Nanobody variants against a PemK/MazF family toxin

The target is a bacterial PemK/MazF family toxin from a type II toxin-antitoxin system.

Target sequence: MRGDIWTVAGGVFASKPRPALVIQDDRFDANDSLTVLPLTSTLVDIPLLRIPVQPSELSGLVRESHIMIDKLTTVRRASVQTRVGRLAPVQMVEVERALLVFLGIA

Starting nanobody, numbered sequentially along the chain: EVQVVESGGGLVQPGGSLRLSCAASGFTFSSDSAVIAWYRQAPGNQHERVAIIYPKDKIFYRDSVKGRFTISRDNAKNTGYLQMNSLKSEDTAVYYCATTDVSNRDDNPFDLYWGQGTQVTVSS

Predicted starting complex, target first:
């Protein structure tokens, strides 16, 4: 679901799944793939390209994180494993605005 | 190598109690940096977080278990616990302990080490 944070990786428990934010509109849920933004706890101040997310009950994260706007990627749905949490709606708007700027749309 | 081993699962009647244990090795729990969480998964469902201790003993519970489950940690034994009281049939699941030390540098903000799980069955 758009706005959810899910882990993406190979085998369960054999490798550490990494969290990614779902940015694909729910109207495309039938697709075999999912477009996501990865999250990192390597915190580098890059304006517009890094959106902070705190560990919280809502986000499900265990470390302070940045959403990496410039690292959008497509993954197979089969590689999506565990629901970590979700982004607050106000912060999802911030992500959407950053994506539009990065892609030269706005 | 970090290892996490759960124990304490079993079959219990509705209204009963179980205490799950989570023994960790490969790092030492600290109230300043350890994260300990319990997740569960019923067949056909996704993993869901049941309870978590963040650093400085900040504790959160899933709404459906608040008041019935208590998460705790014994740093001297390097062991986490989940006391489960007033168990219901919907609590039936495999329960997983997941833990990490956030003082270590890691680029993965969900860098949990998982145990293999312990079965909890609540059956009348």
């Amino acid at each position: 679901m758009r706005g959810d944070i899910w882990t993406v990786a190979g085998g369960v428990f054999a490798s550490k799944p990494r969290p990614a934010l779902v940015i694909q509109d729910d109207r495309f849920d039938a697709n075999d793939s999912l477009t996501v933004l990865p999250l990192t706890s390597t915190l580098v101040d890059i304006p517009l390209l890094r959106i902070p997310v705190q560990p919280s009950e809502l986000s499900g994260l265990v470390r302070e994180s940045h959403i990496m706007i410039d690292k959008l990627t497509t993954v197979r749905r089969a590689s999506v494993q565990t629901r970590v949490g979700r982004l607050a709606p106000v912060q999802m708007v911030e992500v959407e605005r950053a994506l539009l700027v990065f892609l030269g749309i706005a | 190598e970090v290892q996490v081993v759960e124990s304490g699962g079993g079959l219990v009647q509705p209204g009963g109690s179980l205490r799950l244990s989570c023994a960790a090795s490969g790092f030492t729990f600290s109230s300043d940096s350890a994260v300990i969480a319990w997740y569960r998964q019923a067949p056909g469902n996704q993993h869901e977080r049941v309870a978590i201790i963040y650093p400085k003993d900040k504790i959160f519970y899933r709404d459906s278990v608040k008041g019935r489950f208590t998460i705790s940690r014994d740093n001297a034994k390097n062991t986490g616990y989940l006391q489960m009281n007033s168990l219901k049939s919907e609590d039936t699941a495999v329960y997983y302990c997941a833990t990490t030390d956030v003082s270590n540098r890691d680029d993965n903000p969900f860098d949990l080490y998982w145990g293999q799980g312990t079965q909890v069955t609540v059956s009348s």

Every structure and effect described here comes from computational prediction, and none has been measured.

Round 1. D111E, in the nanobody's CDR3, is predicted to diminish binding sharply relative to the starting design, our first baseline. D111 lies against target R63 and forms a salt bridge with it. Glutamate keeps the charge and adds just one methylene, yet the variant cannot be placed on the toxin with confidence, so there are no reliable new contacts to read. Presumably the position of the carboxylate matters as well as its charge. The baseline keeps D111.

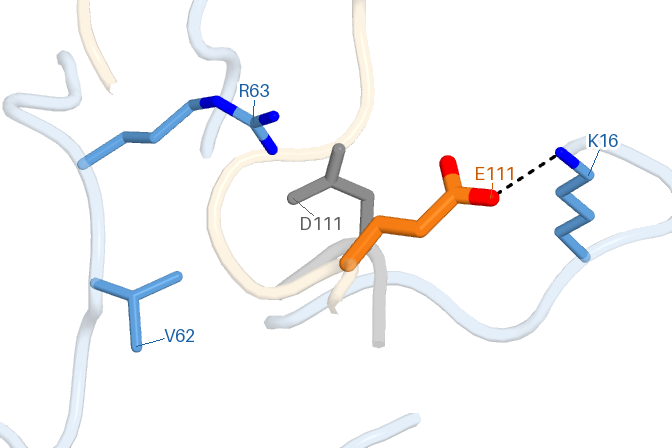
D111E beside target K16, V62 and R63, with the old side chain in gray, the new one in orange and target residues in blue. Throughout, dashed lines are the polar contacts of just the one model drawn; the text goes by what most predictions agree on, which may be fewer bonds.

Round 2. With D101R, also in CDR3, predicted affinity falls steeply. D101 hydrogen-bonds to target R63 through its backbone, a contact that another residue could in principle keep, but the arginine variant has no dependable binding mode. A likely reason is that the change replaces a negative charge near R63 with a long, positive side chain. The aspartate stays.

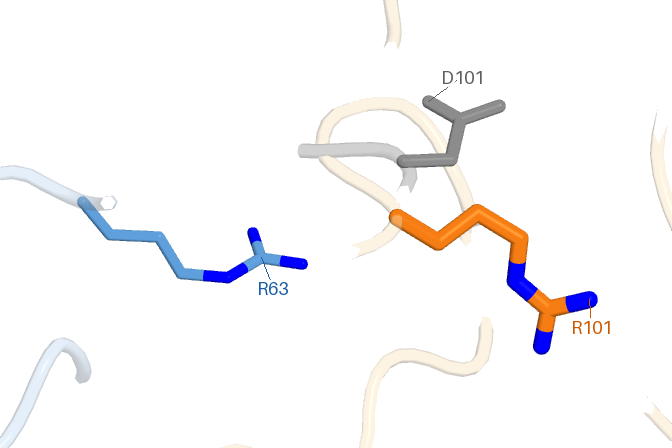
D101R near target R63, with the variant laid onto the baseline's pose.

Round 3. P109N scores far below the baseline. This CDR3 proline nestles among target P19, L39, T40, S41, L61 and S65, and shares a main-chain hydrogen bond with target V62. With asparagine, the prediction no longer settles on a convincing complex. Proline supplies a compact nonpolar ring and restricts the loop's backbone, and a flexible, polar residue probably does neither job. The change is dropped.

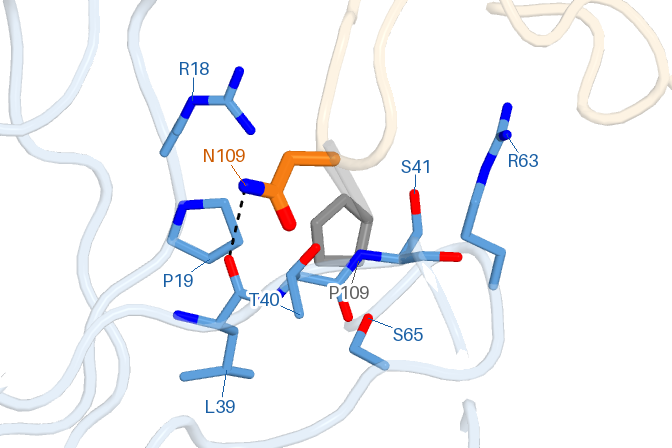
P109N among target R18, P19, L39, T40, S41, R63 and S65.

Round 4. Predicted affinity is much lower with Y113R. In the baseline, this tyrosine at the end of CDR3 rests against target K16 and hydrogen-bonds to it, a natural pairing because a ring can cover the lysine's aliphatic stem. The variant's placement is too uncertain to interpret, but arginine would remove that ring and bring two positive charges together. Y113 is retained.

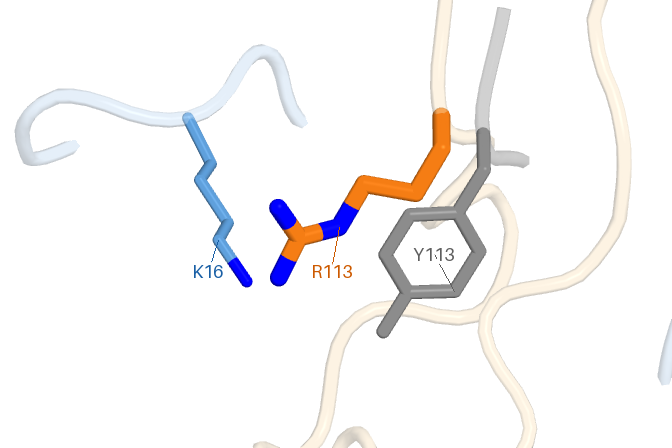
Y113R next to target K16.

Round 5. D107Q brings a large decrease in predicted affinity. D107, in the middle of CDR3, forms a salt bridge with target R18 while its backbone hydrogen-bonds to target R18, T40 and S41. Glutamine is longer and neutral, and it yields no trustworthy pose. The charge pair may be what holds this stretch of backbone in register with its partners. The baseline is unchanged.

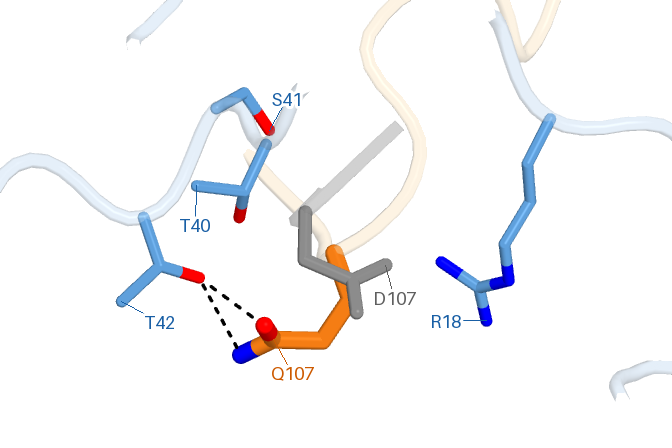
D107Q with target R18, T40, S41 and T42.

Round 6. T100Q is predicted to diminish binding greatly. T100, near the start of CDR3, only grazes target V62 and R63, so its direct contacts do not explain why the glutamine variant fails to dock convincingly. One possibility is that a short, beta-branched residue supports the base of the loop in a way that a longer side chain cannot. Threonine remains.

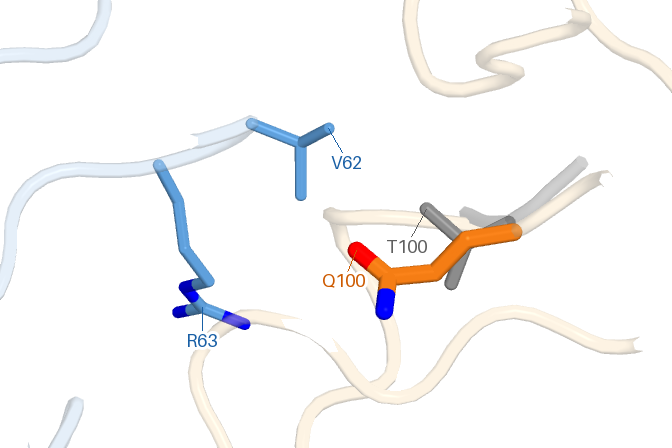
T100Q alongside target V62 and R63.

Round 7. V35I, in CDR1, scores far below the baseline. V35 makes a hydrophobic contact with target V62, and although isoleucine has the same chemistry and only one more carbon, no well-defined complex emerges. This suggests a snug site, where extra volume could push on the target or on the nanobody's own neighbouring residues. We stay with valine.

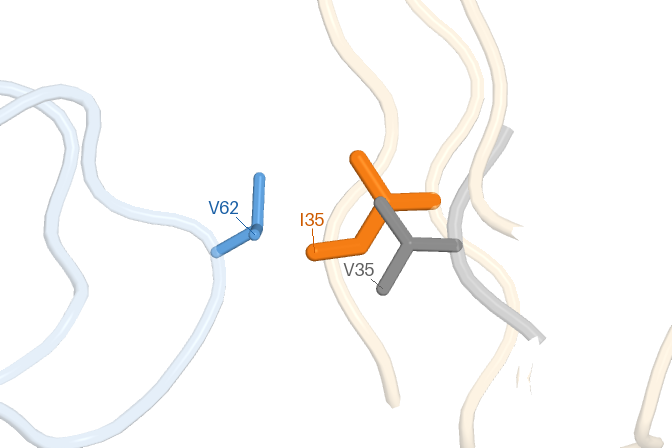
V35I and target V62.

Round 8. Predicted affinity falls a long way with L112H. The CDR3 leucine is another nonpolar partner for target V62, and the histidine variant has no reliable pose. Imidazole is polar, and a valine side chain offers its nitrogens nothing to bond with, so lost hydrophobic contact is a reasonable reading. The change is not carried forward.

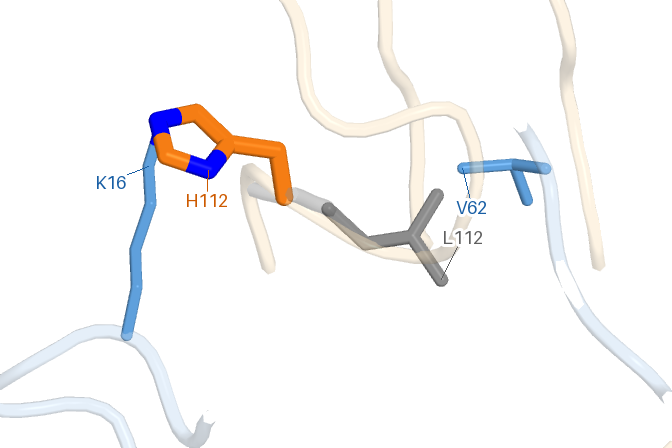
L112H near target K16 and V62, with the variant superimposed on the baseline's pose.

Round 9. For F110I, predicted affinity is far lower. The CDR3 phenylalanine spreads across target T7, P19 and V84, whereas the isoleucine variant cannot be positioned with any certainty. Both residues are hydrophobic, which implies that this patch depends on the reach or flat shape of the ring. F110 stays in the baseline.

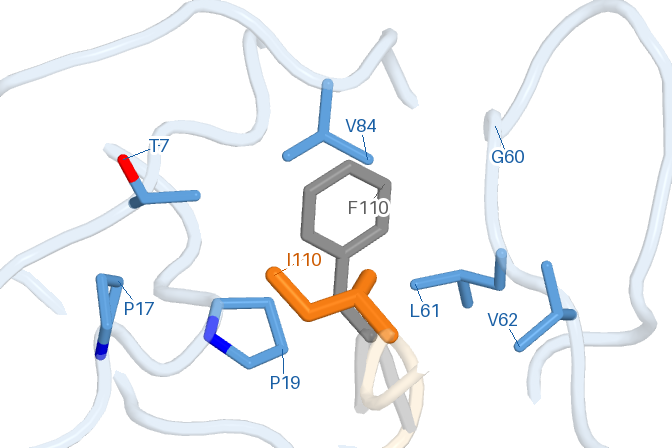
F110I at the target surface that includes T7, P19, L61 and V84.

Round 10. L112F is predicted to boost binding. Like the leucine, F112 sits against target V62, and its backbone now hydrogen-bonds to target K16. Nanobody T100 and V102 also close onto V62, while D111 gives up its packing against target R63. Taken with the histidine result, this suggests that the position accepts a ring provided it is nonpolar, and that the larger side chain helps CDR3 gather around V62. This variant becomes the baseline.

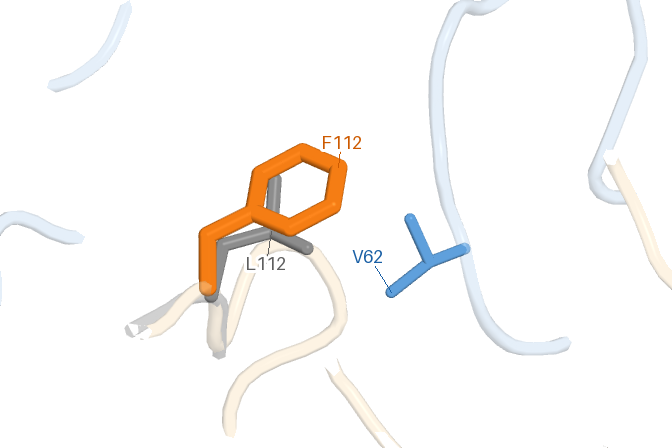
L112F beside target V62.

Round 11. With N104T, predicted affinity rises sharply. The direct contact is the same before and after, a hydrogen bond from this CDR3 residue's backbone to target R63. The only addition is that nanobody P109 now leans on R63 too, which hardly accounts for so large an effect. Beta-branched threonine may favor the loop conformation that fits the toxin, though that is conjecture. N104T joins L112F in the baseline.

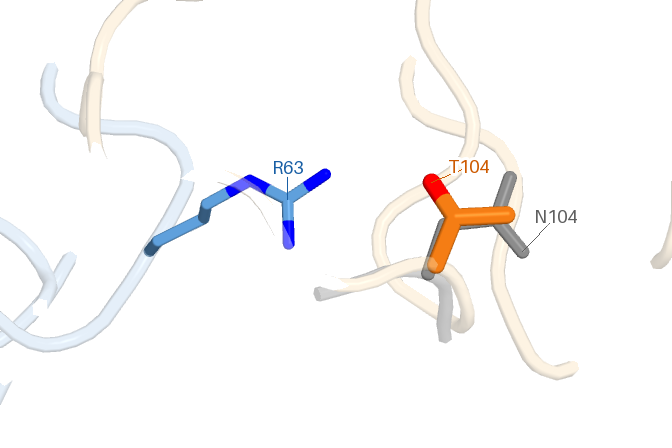
N104T next to target R63.

Round 12. F110I, now made on the L112F+N104T background, scores far below the baseline. This time there is a pose to inspect. I110 still touches target P19 and V84 and picks up L61, but it no longer reaches T7. Elsewhere, nanobody T100 and P109 lose their packing against target V62 and L61 respectively, and the D107 backbone loses its bond to target R18. New contacts form from nanobody Y54 to target V62 and from D106 and P109 to target R63, evidently without compensating. The ring seems both to cover its own patch and to help seat the rest of the loop, and it is kept.

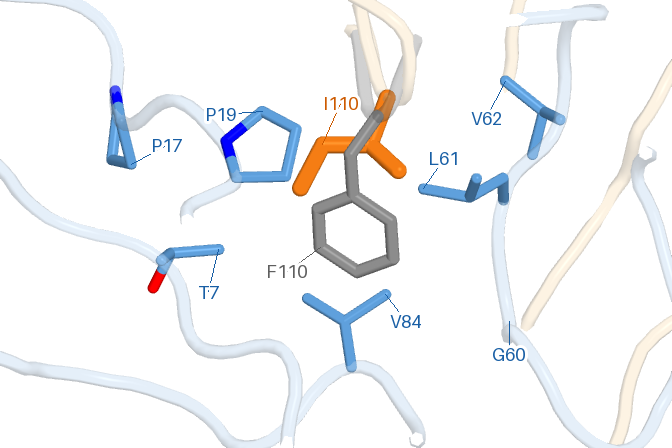
F110I on the L112F+N104T background, with target residues including T7, P19, L61 and V84.

Round 13. Predicted affinity decreases with V102Q. The CDR3 valine lies against target V62 and R63. Glutamine gives up that packing, keeps the backbone hydrogen bond to R63 and adds a bond to the main chain of V62. Nanobody T104 also gains a hydrogen bond to R63, and D111 rests against that arginine again. The extra polar contacts apparently do not repay the lost nonpolar fit, perhaps because the groups involved must shed water to make them. V102 remains.

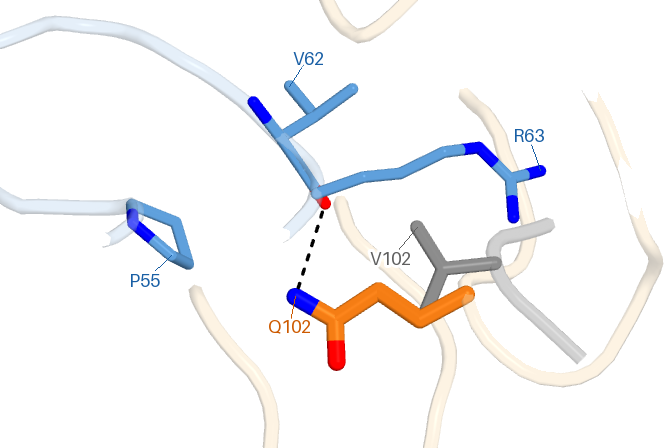
V102Q with target P55, V62 and R63.

Round 14. R105P scores above the baseline. Arginine and proline alike only brush target R63 from this CDR3 position, and nothing is gained or lost elsewhere, so the contacts offer no explanation. Proline might stiffen the loop in a useful shape, or removing a positive charge near R63 might help, and this one change cannot separate the two. R105P is carried forward with L112F and N104T.

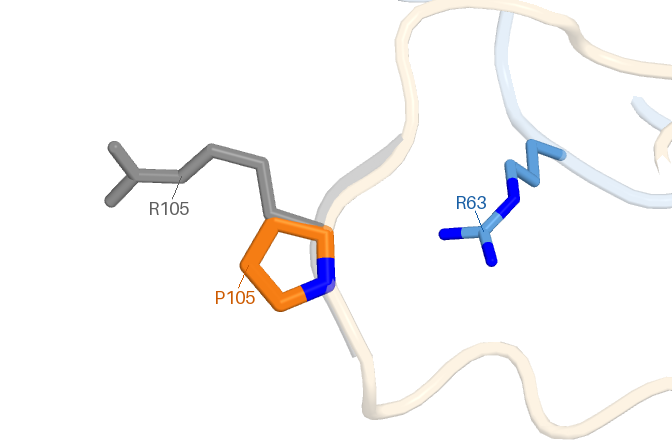
R105P near target R63.

Round 15. F60P, in CDR2, is predicted to diminish binding severely. Proline still contacts target E57, as the phenylalanine does, and the only contact lost is between nanobody P109 and target R63. The cause may therefore lie within the nanobody: proline lacks a backbone NH and fits poorly into the kind of strand expected here, and the bulk of the aromatic ring is gone as well. The baseline keeps F60.

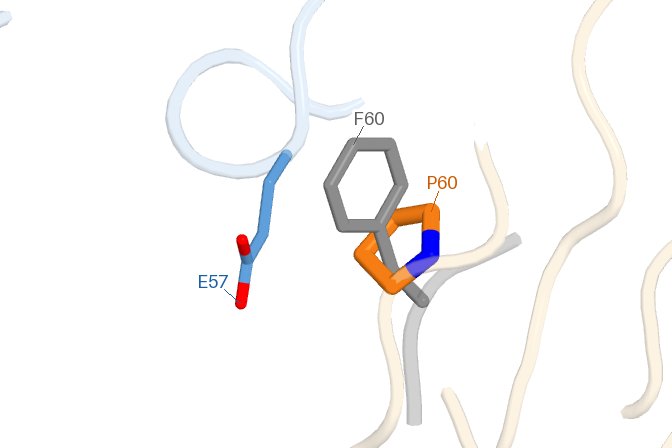
F60P alongside target E57.

Round 16. Predicted affinity falls heavily with D107F. Phenylalanine cannot reproduce the aspartate's salt bridge to target R18, and with no credible pose there is no telling whether the backbone bonds to target R18, T40 and S41 survive. Both a polar and an aromatic replacement have now fared badly, which points to a need for a small, negatively charged residue at this CDR3 position. D107 is retained.

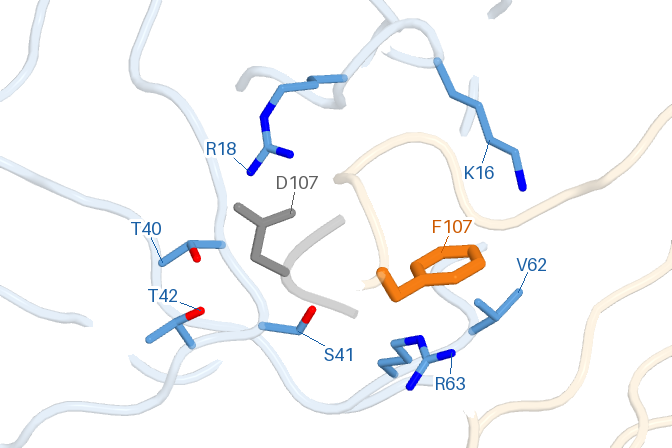
D107F laid onto the baseline's pose, with target residues including R18, T40, S41 and T42.

The best design overall is N104T+R105P+L112F, which has a confidently modelled interface and a far higher predicted affinity than the start.

Final nanobody sequence: EVQVVESGGGLVQPGGSLRLSCAASGFTFSSDSAVIAWYRQAPGNQHERVAIIYPKDKIFYRDSVKGRFTISRDNAKNTGYLQMNSLKSEDTAVYYCATTDVSTPDDNPFDFYWGQGTQVTVSS

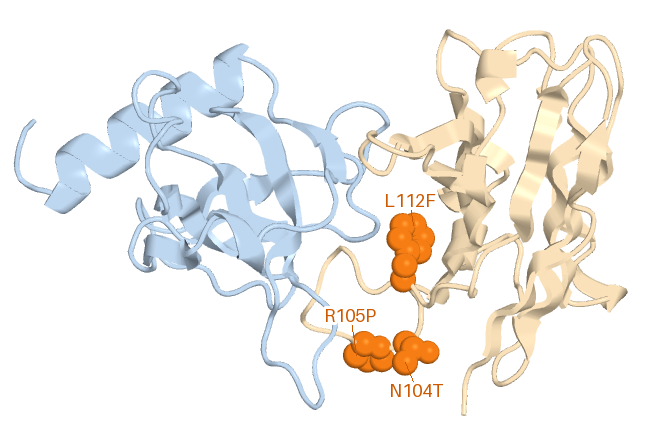
The whole final complex, with the target in pale blue, the nanobody in pale orange and the side chains of T104, P105 and F112 as orange spheres.

The predictions favor a binder that engages this toxin mainly through CDR3, matching its basic residues with short acidic side chains and covering the nonpolar surface nearby. On the polar side, that means aspartate at 107 for target R18, aspartate at 111 for target R63 and tyrosine at 113 for target K16, with D101 kept near R63. On the nonpolar side, it means proline at 109 in its pocket, an aromatic ring at 110 over target T7, P19 and V84, and a close-fitting cluster of V35, T100, V102 and F112 around target V62. Many of the hydrogen bonds come from the loop's backbone, so its shape probably matters, which may be why threonine at 104 and proline at 105 are preferred despite adding no contacts of their own.

The predictions disfavor new positive charges facing target K16 or R63, polar replacements at binder positions 102, 109 and 112, removal of the charge at 107 or the ring at 110, and proline at 60. They also warn against longer side chains at 35, 100 and 111, and at 35 and 111 a single extra carbon is enough to lower predicted affinity sharply.